# Substitutions in a minibinder against a cyclic diguanosine monophosphate-binding protein

The starting design was an 83-residue minibinder that laid two helices against a cyclic diguanosine monophosphate-binding protein from Gammaproteobacteria. All structures and binding effects were computed, not measured, and may be mistaken.

Target sequence: MVDDRRIFSRIPFVANAHVLNTEGDVYLNCRVIDVSLNGLLISRPDNWSGKLTDNFTVDLLLNEAQIVIKMQAEVAHLDANSIGFHCKLIDLDSITHLKKLVELNLADEGLLYRELSALVDMPEN

Starting design: NKEEIEKEINELGDTAETLMRIKAFLKKLKEYLEEKAEKEGGEKKEKLKFLIKILSIIINILEIIIDILFIERFLKMIEYNNQ

Here is the predicted structure of the unmutated complex.
């Protein structure tokens, strides 16, 4: 059982994004559901008026806004609860931070300890 | 053309993320083997240590490949935006 070590030493999850366009639409503190190298998924704000293919600047806020990942993104997916963005442009500093964020996110979503045991104990090597 | 470059950017991103998932899995497997090796002795411990060494090499190679994919993807993004 590995879970007791994780209760009190957790890696911060990306909590919020700012979504803006040049037309003055601003959606602050949107909850981030998931992140990848090609885009991100956020919870849909109640007042969302964007449509598929609309372009936004998305600022991912990490570590209490000490680190900001900035990207130009277009709306690729809309449903009642979420908005999916496809990343179109990202600068070098932001890509470095995004890589680290995705690595941490994937590490937290790793295999259960019991499944790792089964892999090692079943194969005879 | 711009459409083909965008496709390549997305494919590089998908490939890099797949390799990052594989690397994350191998790192967790390495941690598990290290814990198991601490509890074992003799020949079984030595076999586990050997597997851990091989796994470390594989993880390091994956890190290099992932870094190359990130560089290539970034260069393609520059190309896309320059037309």
């Amino acid at each position: 059982m590995v879970d007791d070590r994780r209760i009190f030493s957790r890696i911060p999850f990306v909590a919020n994004a700012h979504v803006l366009n040049t037309e003055g639409d601003v959606y602050l503190n949107c909850r981030v559901i998931d992140v990848s190298l090609n885009g991100l998924l956020i919870s849909r704000p109640d007042n969302w008026s964007g449509k598929l293919t609309d372009n936004f600047t998305v600022d991912l806020l990490l570590n209490e806004a000490q680190i900001v990942i900035k990207m130009q993104a277009e709306v690729a997916h809309l449903d009642a609860n979420s908005i999916g963005f496809h990343c179109k442009l990202i600068d070098l500093d932001s890509i470095t931070h995004l890589k680290k964020l995705v690595e941490l996110n994937l590490a937290d979503e790793g295999l259960l300890y019991r499944e790792l045991s089964a892999l090692v104990d079943m194969p005879e090597n | 053309n711009k459409e083909e470059i965008e496709k390549e950017i997305n494919e590089l991103g998908d490939t890099a993320e797949t390799l990052m998932r594989i690397k994350a899995f191998l790192k967790k497997l390495k941690e598990y083997l290290e814990e198991k090796a601490e509890k074992e002795g003799g020949e079984k411990k030595e076999k586990l240590k050997f597997l851990i060494k091989i796994l470390s090499i594989i993880i390091n190679i994956l890190e290099i490949i992932i870094d190359i994919l990130f560089i290539e993807r970034f260069l393609k993004m520059i190309e896309y935006n320059n037309q």

Binder helix 1 ran from the target's His86 and Leu37–Asn38 loop, past Val102 and Leu106, to a helical patch spanning Tyr113 to Asp121. Helix 2 met the same loop, along with target Lys99 and the Leu89–Leu92 stretch.

## Candidate 1: N10D/M77Y

For the N10D/M77Y variant, predicted affinity improved. On binder helix 2, Met77 had touched only target Ile90, whereas Tyr77 also reached Leu89 and Ile95, suggesting that the ring covered this hydrophobic patch better. On helix 1, Asp10 kept asparagine's hydrogen bonds to target Asn38 and His86 and added packing against both. This became the current lead.

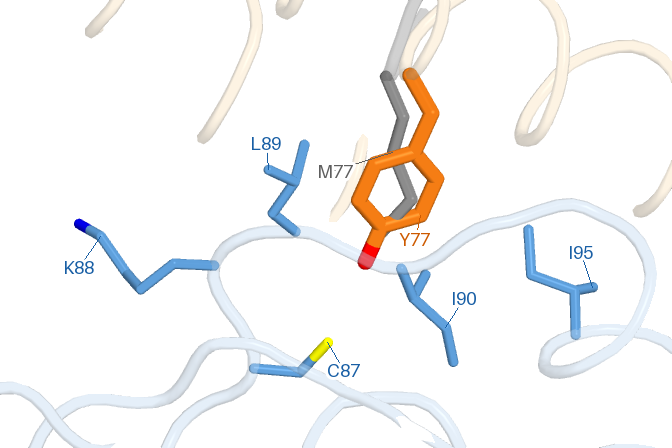
M77Y beside target Leu89, Ile90 and Ile95, with the old side chain gray, the new one orange and target residues blue. Each close-up shows one of several predicted models, with close polar atoms joined by dashes; some don't hold up in repeat predictions, and the text doesn't count them.

## Candidate 2: A16I/Y32V/F74S

Following A16I/Y32V/F74S, the binder was predicted to bind much more strongly. Ile16 packed against target Leu37, which alanine had only grazed. Val32 traded tyrosine's hydrogen bond to target Asp121 for contact with Leu116 and Val120, while Ser74 largely gave up phenylalanine's contact with target Leu92 and Ile95. Better aliphatic packing along helix 1 may have outweighed the losses. All three substitutions were carried forward.

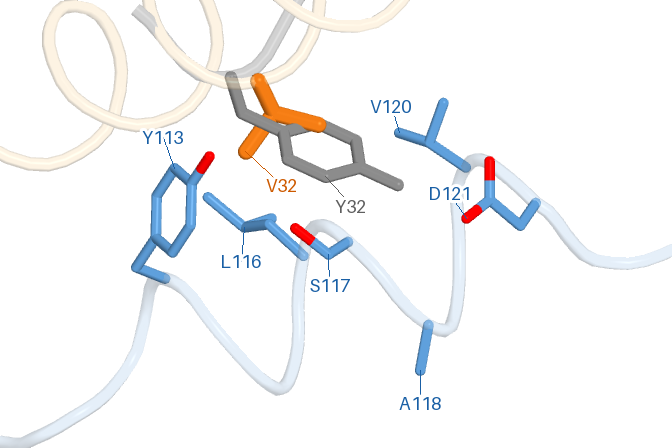
Y32V beside target Leu116, Ser117, Val120 and Asp121.

## Candidate 3: E17F/I78Y/Y80E

In our computational screen, E17F/I78Y/Y80E was predicted to weaken binding. Phe17, on helix 1, could not reproduce glutamate's hydrogen bond to the target's Leu37 backbone, and Tyr78 loosened isoleucine's contact with target Leu92. Either loss could have contributed. Glu80 still touched target Leu89. The current lead stayed.

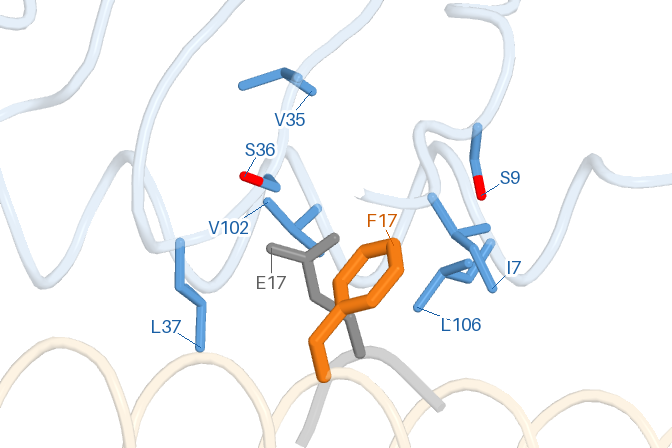
E17F among target Ser36, Leu37, Val102 and Leu106.

## Candidate 4: A24I/E38K/N81A

Against this target, A24I/E38K/N81A was computed to be favorable. Ile24 extended alanine's contact with target Ala107 to Leu106, plausibly burying more hydrophobic surface. Before and after, binder position 38 made no lasting contact and position 81 only brushed target Leu89. Ile24 thus seemed the likeliest contributor, though it was not tested alone. This candidate became the current lead.

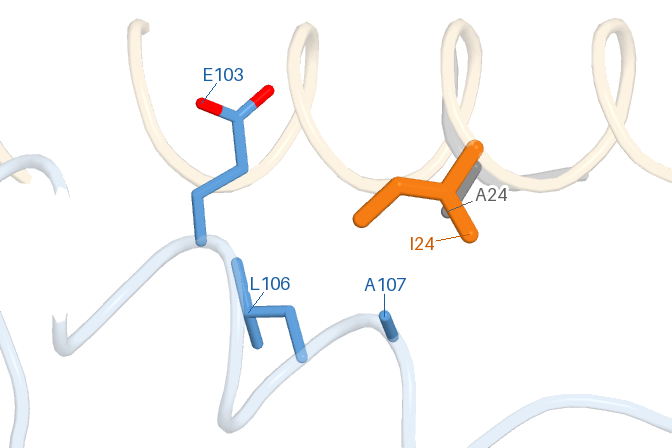
A24I beside target Glu103, Leu106 and Ala107.

## Candidate 5: R21Q/I24V/R73W

R21Q/I24V/R73W made predicted binding much weaker. Gln21 lost arginine's salt bridge to target Glu109, while the smaller Val24 kept isoleucine's partners. Trp73 packed against target Leu37 and Ile95 but lacked arginine's hydrogen bonds to the Leu37 backbone and Asn38. Lost charge pairing and a bulky ring beside the loop may both have hurt. None was kept.

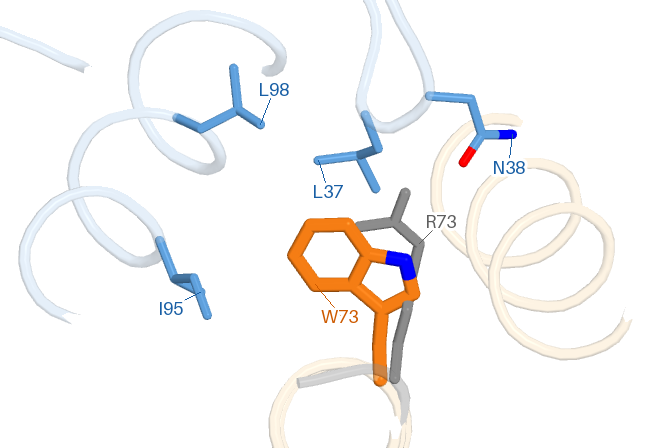
R73W near target Leu37, Asn38 and Ile95.

## Candidate 6: D10Q/R73Y/Y77N

Under D10Q/R73Y/Y77N, the interface was expected to become far weaker. Asn77 hydrogen-bonded to the target's Ile90 backbone but surrendered the ring's packing against Cys87, Leu89 and Ile90, probably a poor exchange. Gln10 lost the hydrogen bond to target His86, and Tyr73 the one to target Asn38. The current lead stood.

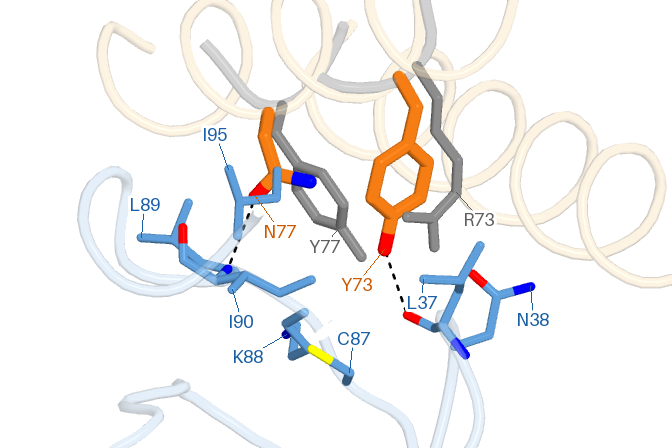
Y77N and R73Y near target Leu37, Asn38, Leu89 and Ile90.

## Candidate 7: L51I/R73Q

For the L51I/R73Q variant, computed affinity held about steady. Binder position 51 had no stable target contact either way. Gln73 lost arginine's hydrogen bonds and scarcely reached target Leu37 and Asn38. Those bonds therefore appeared dispensable, and unlikely alone to explain the declines with aromatic residues here. The pair was not adopted.

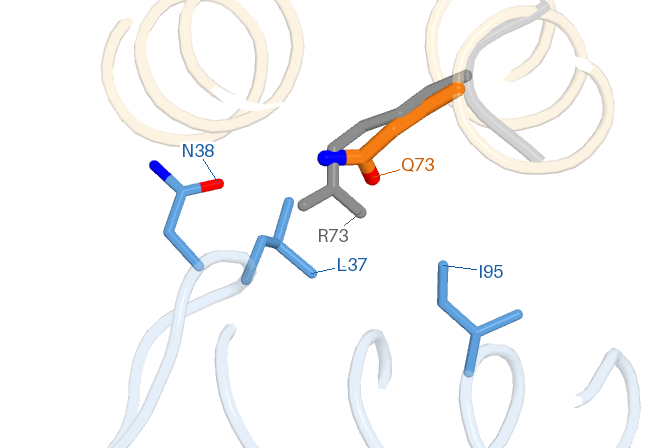
R73Q beside target Leu37, Asn38 and Ile95.

## Candidate 8: D10Q/Y77Q/A81N

Following D10Q/Y77Q/A81N, the modelled binder held the target more weakly. Gln10 preserved aspartate's contacts, while Gln77 and Asn81 gained hydrogen bonds to the target backbone at Lys88 and Ile90, respectively. These apparently did not compensate for tyrosine's lost packing against target Cys87 and Leu89. The candidate was dropped.

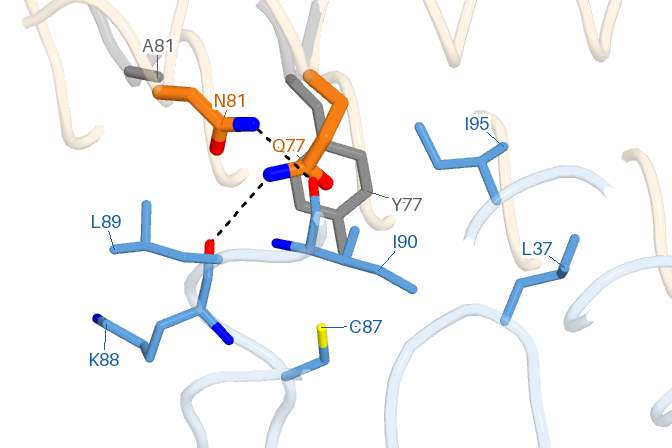
Y77Q and A81N along target Cys87, Lys88, Leu89 and Ile90.

## Candidate 9: G13A/V32Y/Y77M

Our screen predicted that G13A/V32Y/Y77M would weaken binding. Ala13 packed against target Leu37, which glycine had hardly reached. However, Tyr32 lost valine's hold on target Tyr113, Leu116, Ser117 and Val120, and Met77 retained only target Ile90. Restoring these two starting residues seemed to thin the packing at both patches, and the current lead remained.

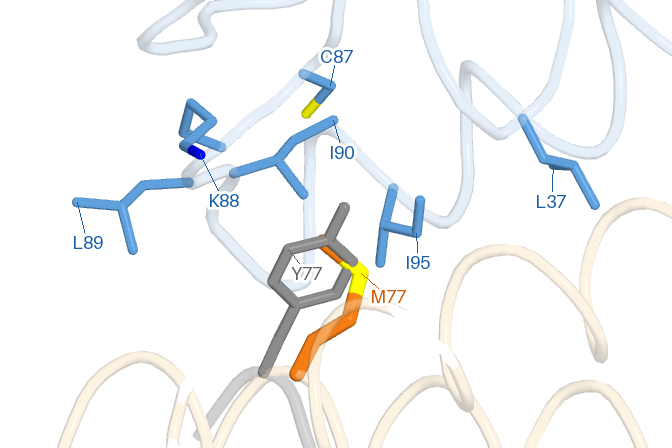
Y77M beside target Cys87, Leu89, Ile90 and Ile95.

## Candidate 10: E17W/Y80W

The prediction for E17W/Y80W was strongly unfavorable. Glu17 had fitted among target Ser36, Leu37, Val102 and Leu106, and Tyr80 had rested against target Lys88 and Leu89. Tryptophan may have been too large, but the variant could not be placed reliably, leaving its contacts unknown. Neither substitution was kept.

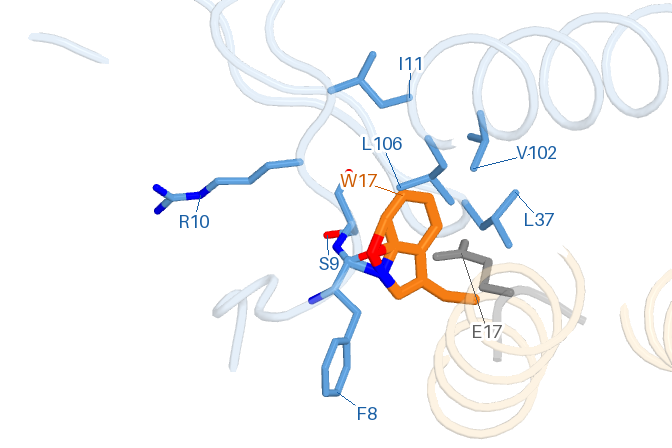
E17W with target Leu37, Val102 and Leu106.

## Candidate 11: I9N/K28N

I9N/K28N made modelled binding far weaker. Asn28 moved lysine's hydrogen bond from the target backbone at Ala107 to Gly110, while binder position 9 still only skimmed target Asn38. These contacts did not explain so large a drop, although asparagine's low helix propensity might have unsettled helix 1. The current lead was retained.

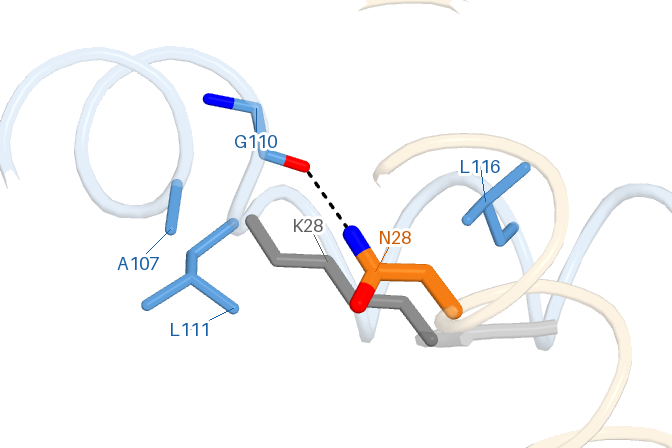
K28N near target Ala107 and Gly110.

## Candidate 12: D14S/F70R/R73K

Under D14S/F70R/R73K, the predicted interface became much weaker, and no dependable binding arrangement emerged. Asp14 and Arg73 had both hydrogen-bonded to target Asn38, and Phe70 had lain against target Ile95 and Lys99. Arginine would plausibly suit that hydrophobic, positively charged spot poorly, but its effect was not isolated. The candidate was set aside.

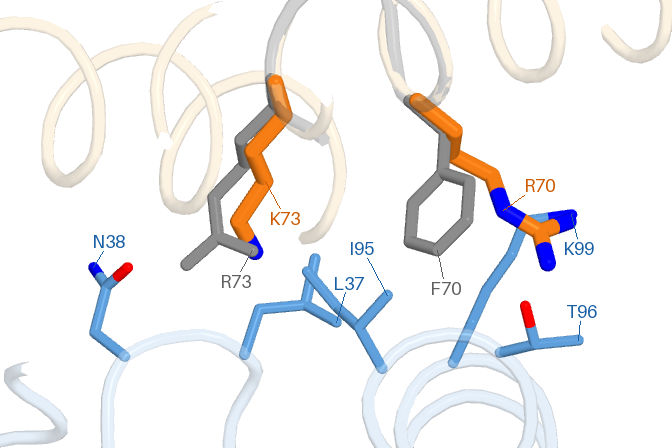
F70R and R73K laid onto the earlier design's pose, near target Leu37, Asn38, Ile95 and Lys99.

## Candidate 13: K28N/V32I/Y77Q

For the K28N/V32I/Y77Q variant, predicted affinity declined sharply. Asn28 lost the hydrogen bond to the target's Ala107 backbone, and Gln77 only grazed target Ile90 and Ile95. Ile32, just one carbon larger than valine, no longer settled on the target's Tyr113–Val120 patch. With several sites loosened together, none could be singled out. The current lead stayed.

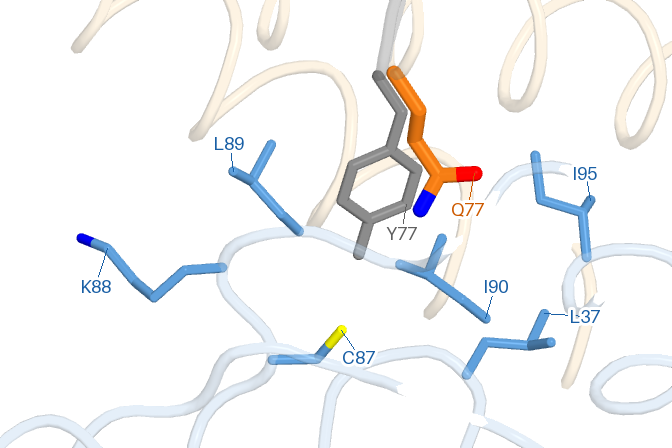
Y77Q near target Leu89, Ile90 and Ile95.

## Candidate 14: D10Q/E35K

Following D10Q/E35K, the binder was expected to bind far more weakly. Gln10 kept the hydrogen bonds to target Asn38 and His86, and Lys35 lost only a glancing contact with target Tyr113, so local contacts explained little. Losses elsewhere, including the salt bridge from binder Lys36 to target Asp121, hinted at a shift of helix 1. Both substitutions were discarded.

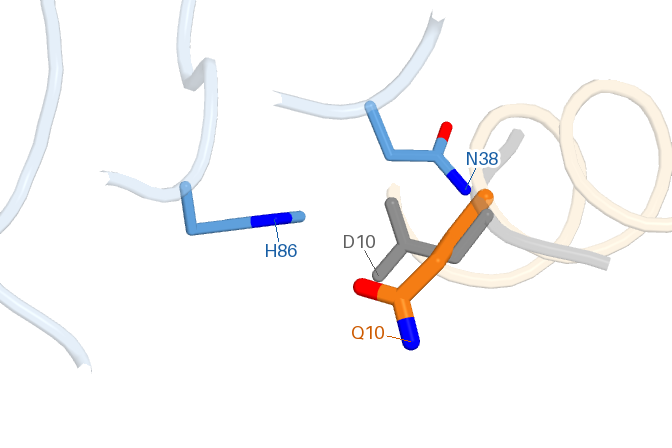
D10Q beside target Asn38 and His86.

## Candidate 15: I9Q/D10A/E17Q

In our screen, I9Q/D10A/E17Q was predicted to reduce binding. Gln9 remained marginal to the interface, and Gln17 reproduced glutamate's contacts without its charge. Ala10 kept its backbone hydrogen bond to target Asn38 but lost its packing there and all contact with target His86, a plausible cost of the shorter side chain. The current lead was unchanged.

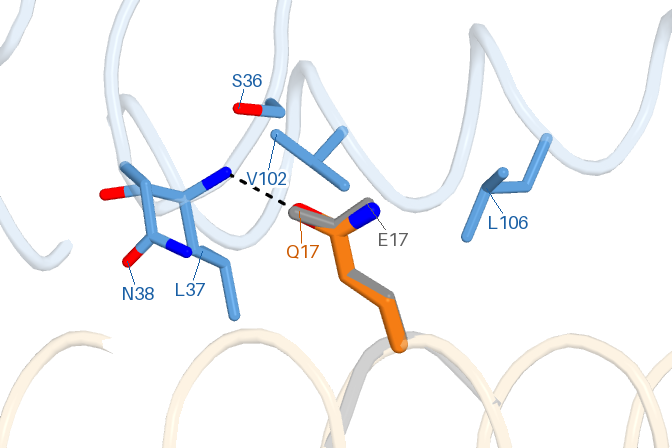
E17Q among target Ser36, Leu37, Val102 and Leu106.

## Candidate 16: D14H/S74W

Against this target, D14H/S74W had essentially no predicted effect. Trp74 packed against target Ile90, Asp91, Leu92 and Ile95, where serine had made little contact. Meanwhile, His14 lost aspartate's hydrogen bond to target Asn38, and binder Ile78 came away from target Leu92. Gains and losses may have cancelled, and the pair was not carried forward.

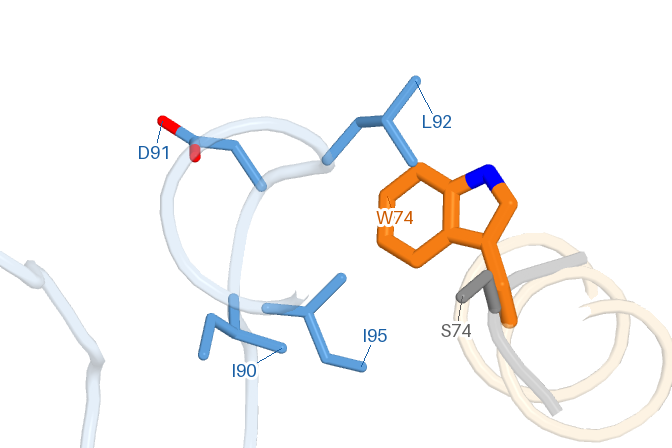
S74W beside target Ile90, Asp91, Leu92 and Ile95.

## The resulting design

Candidate 4 was the best overall, carrying N10D/A16I/A24I/Y32V/E38K/F74S/M77Y/N81A. It was predicted to bind far better than the starting design, and its interface was modelled with confidence.

Final sequence: NKEEIEKEIDELGDTIETLMRIKIFLKKLKEVLEEKAKKEGGEKKEKLKFLIKILSIIINILEIIIDILFIERSLKYIEYANQ

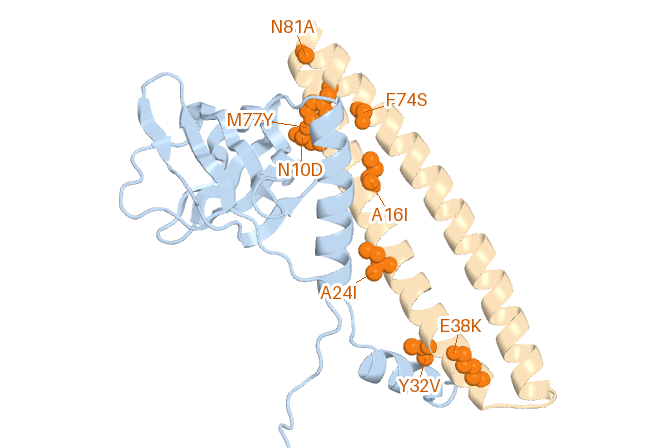
The final complex, with the target pale blue, the binder pale orange and side chains that differ from the start as orange spheres.

## What the predictions favored

Because substitutions came in groups, preferences at single positions remained inferences. On helix 1, the predictions favored aliphatic side chains over the target's hydrophobic surface: binder Ile16 against Leu37, binder Ile24 against Leu106 and Ala107, and the compact binder Val32 against Leu116 and Val120. Polar contacts accompanied them, linking Asp10 to target Asn38 and His86, Glu17 and Lys28 to the target backbone, and Arg21 to target Glu109.

On helix 2, they favored aromatic Tyr77 across target Cys87, Leu89, Ile90 and Ile95, with Phe70 retained beside target Lys99. Binder positions 73 and 74 looked more permissive, accepting arginine or glutamine and serine or tryptophan, respectively.

The changes to avoid were those found in candidates with weaker predicted binding: aromatic residues at binder positions 17 or 73, side chains larger than valine at 32, asparagine at 28, glutamine or alanine at 10, and loss of the ring at 77, even in exchange for a new hydrogen bond.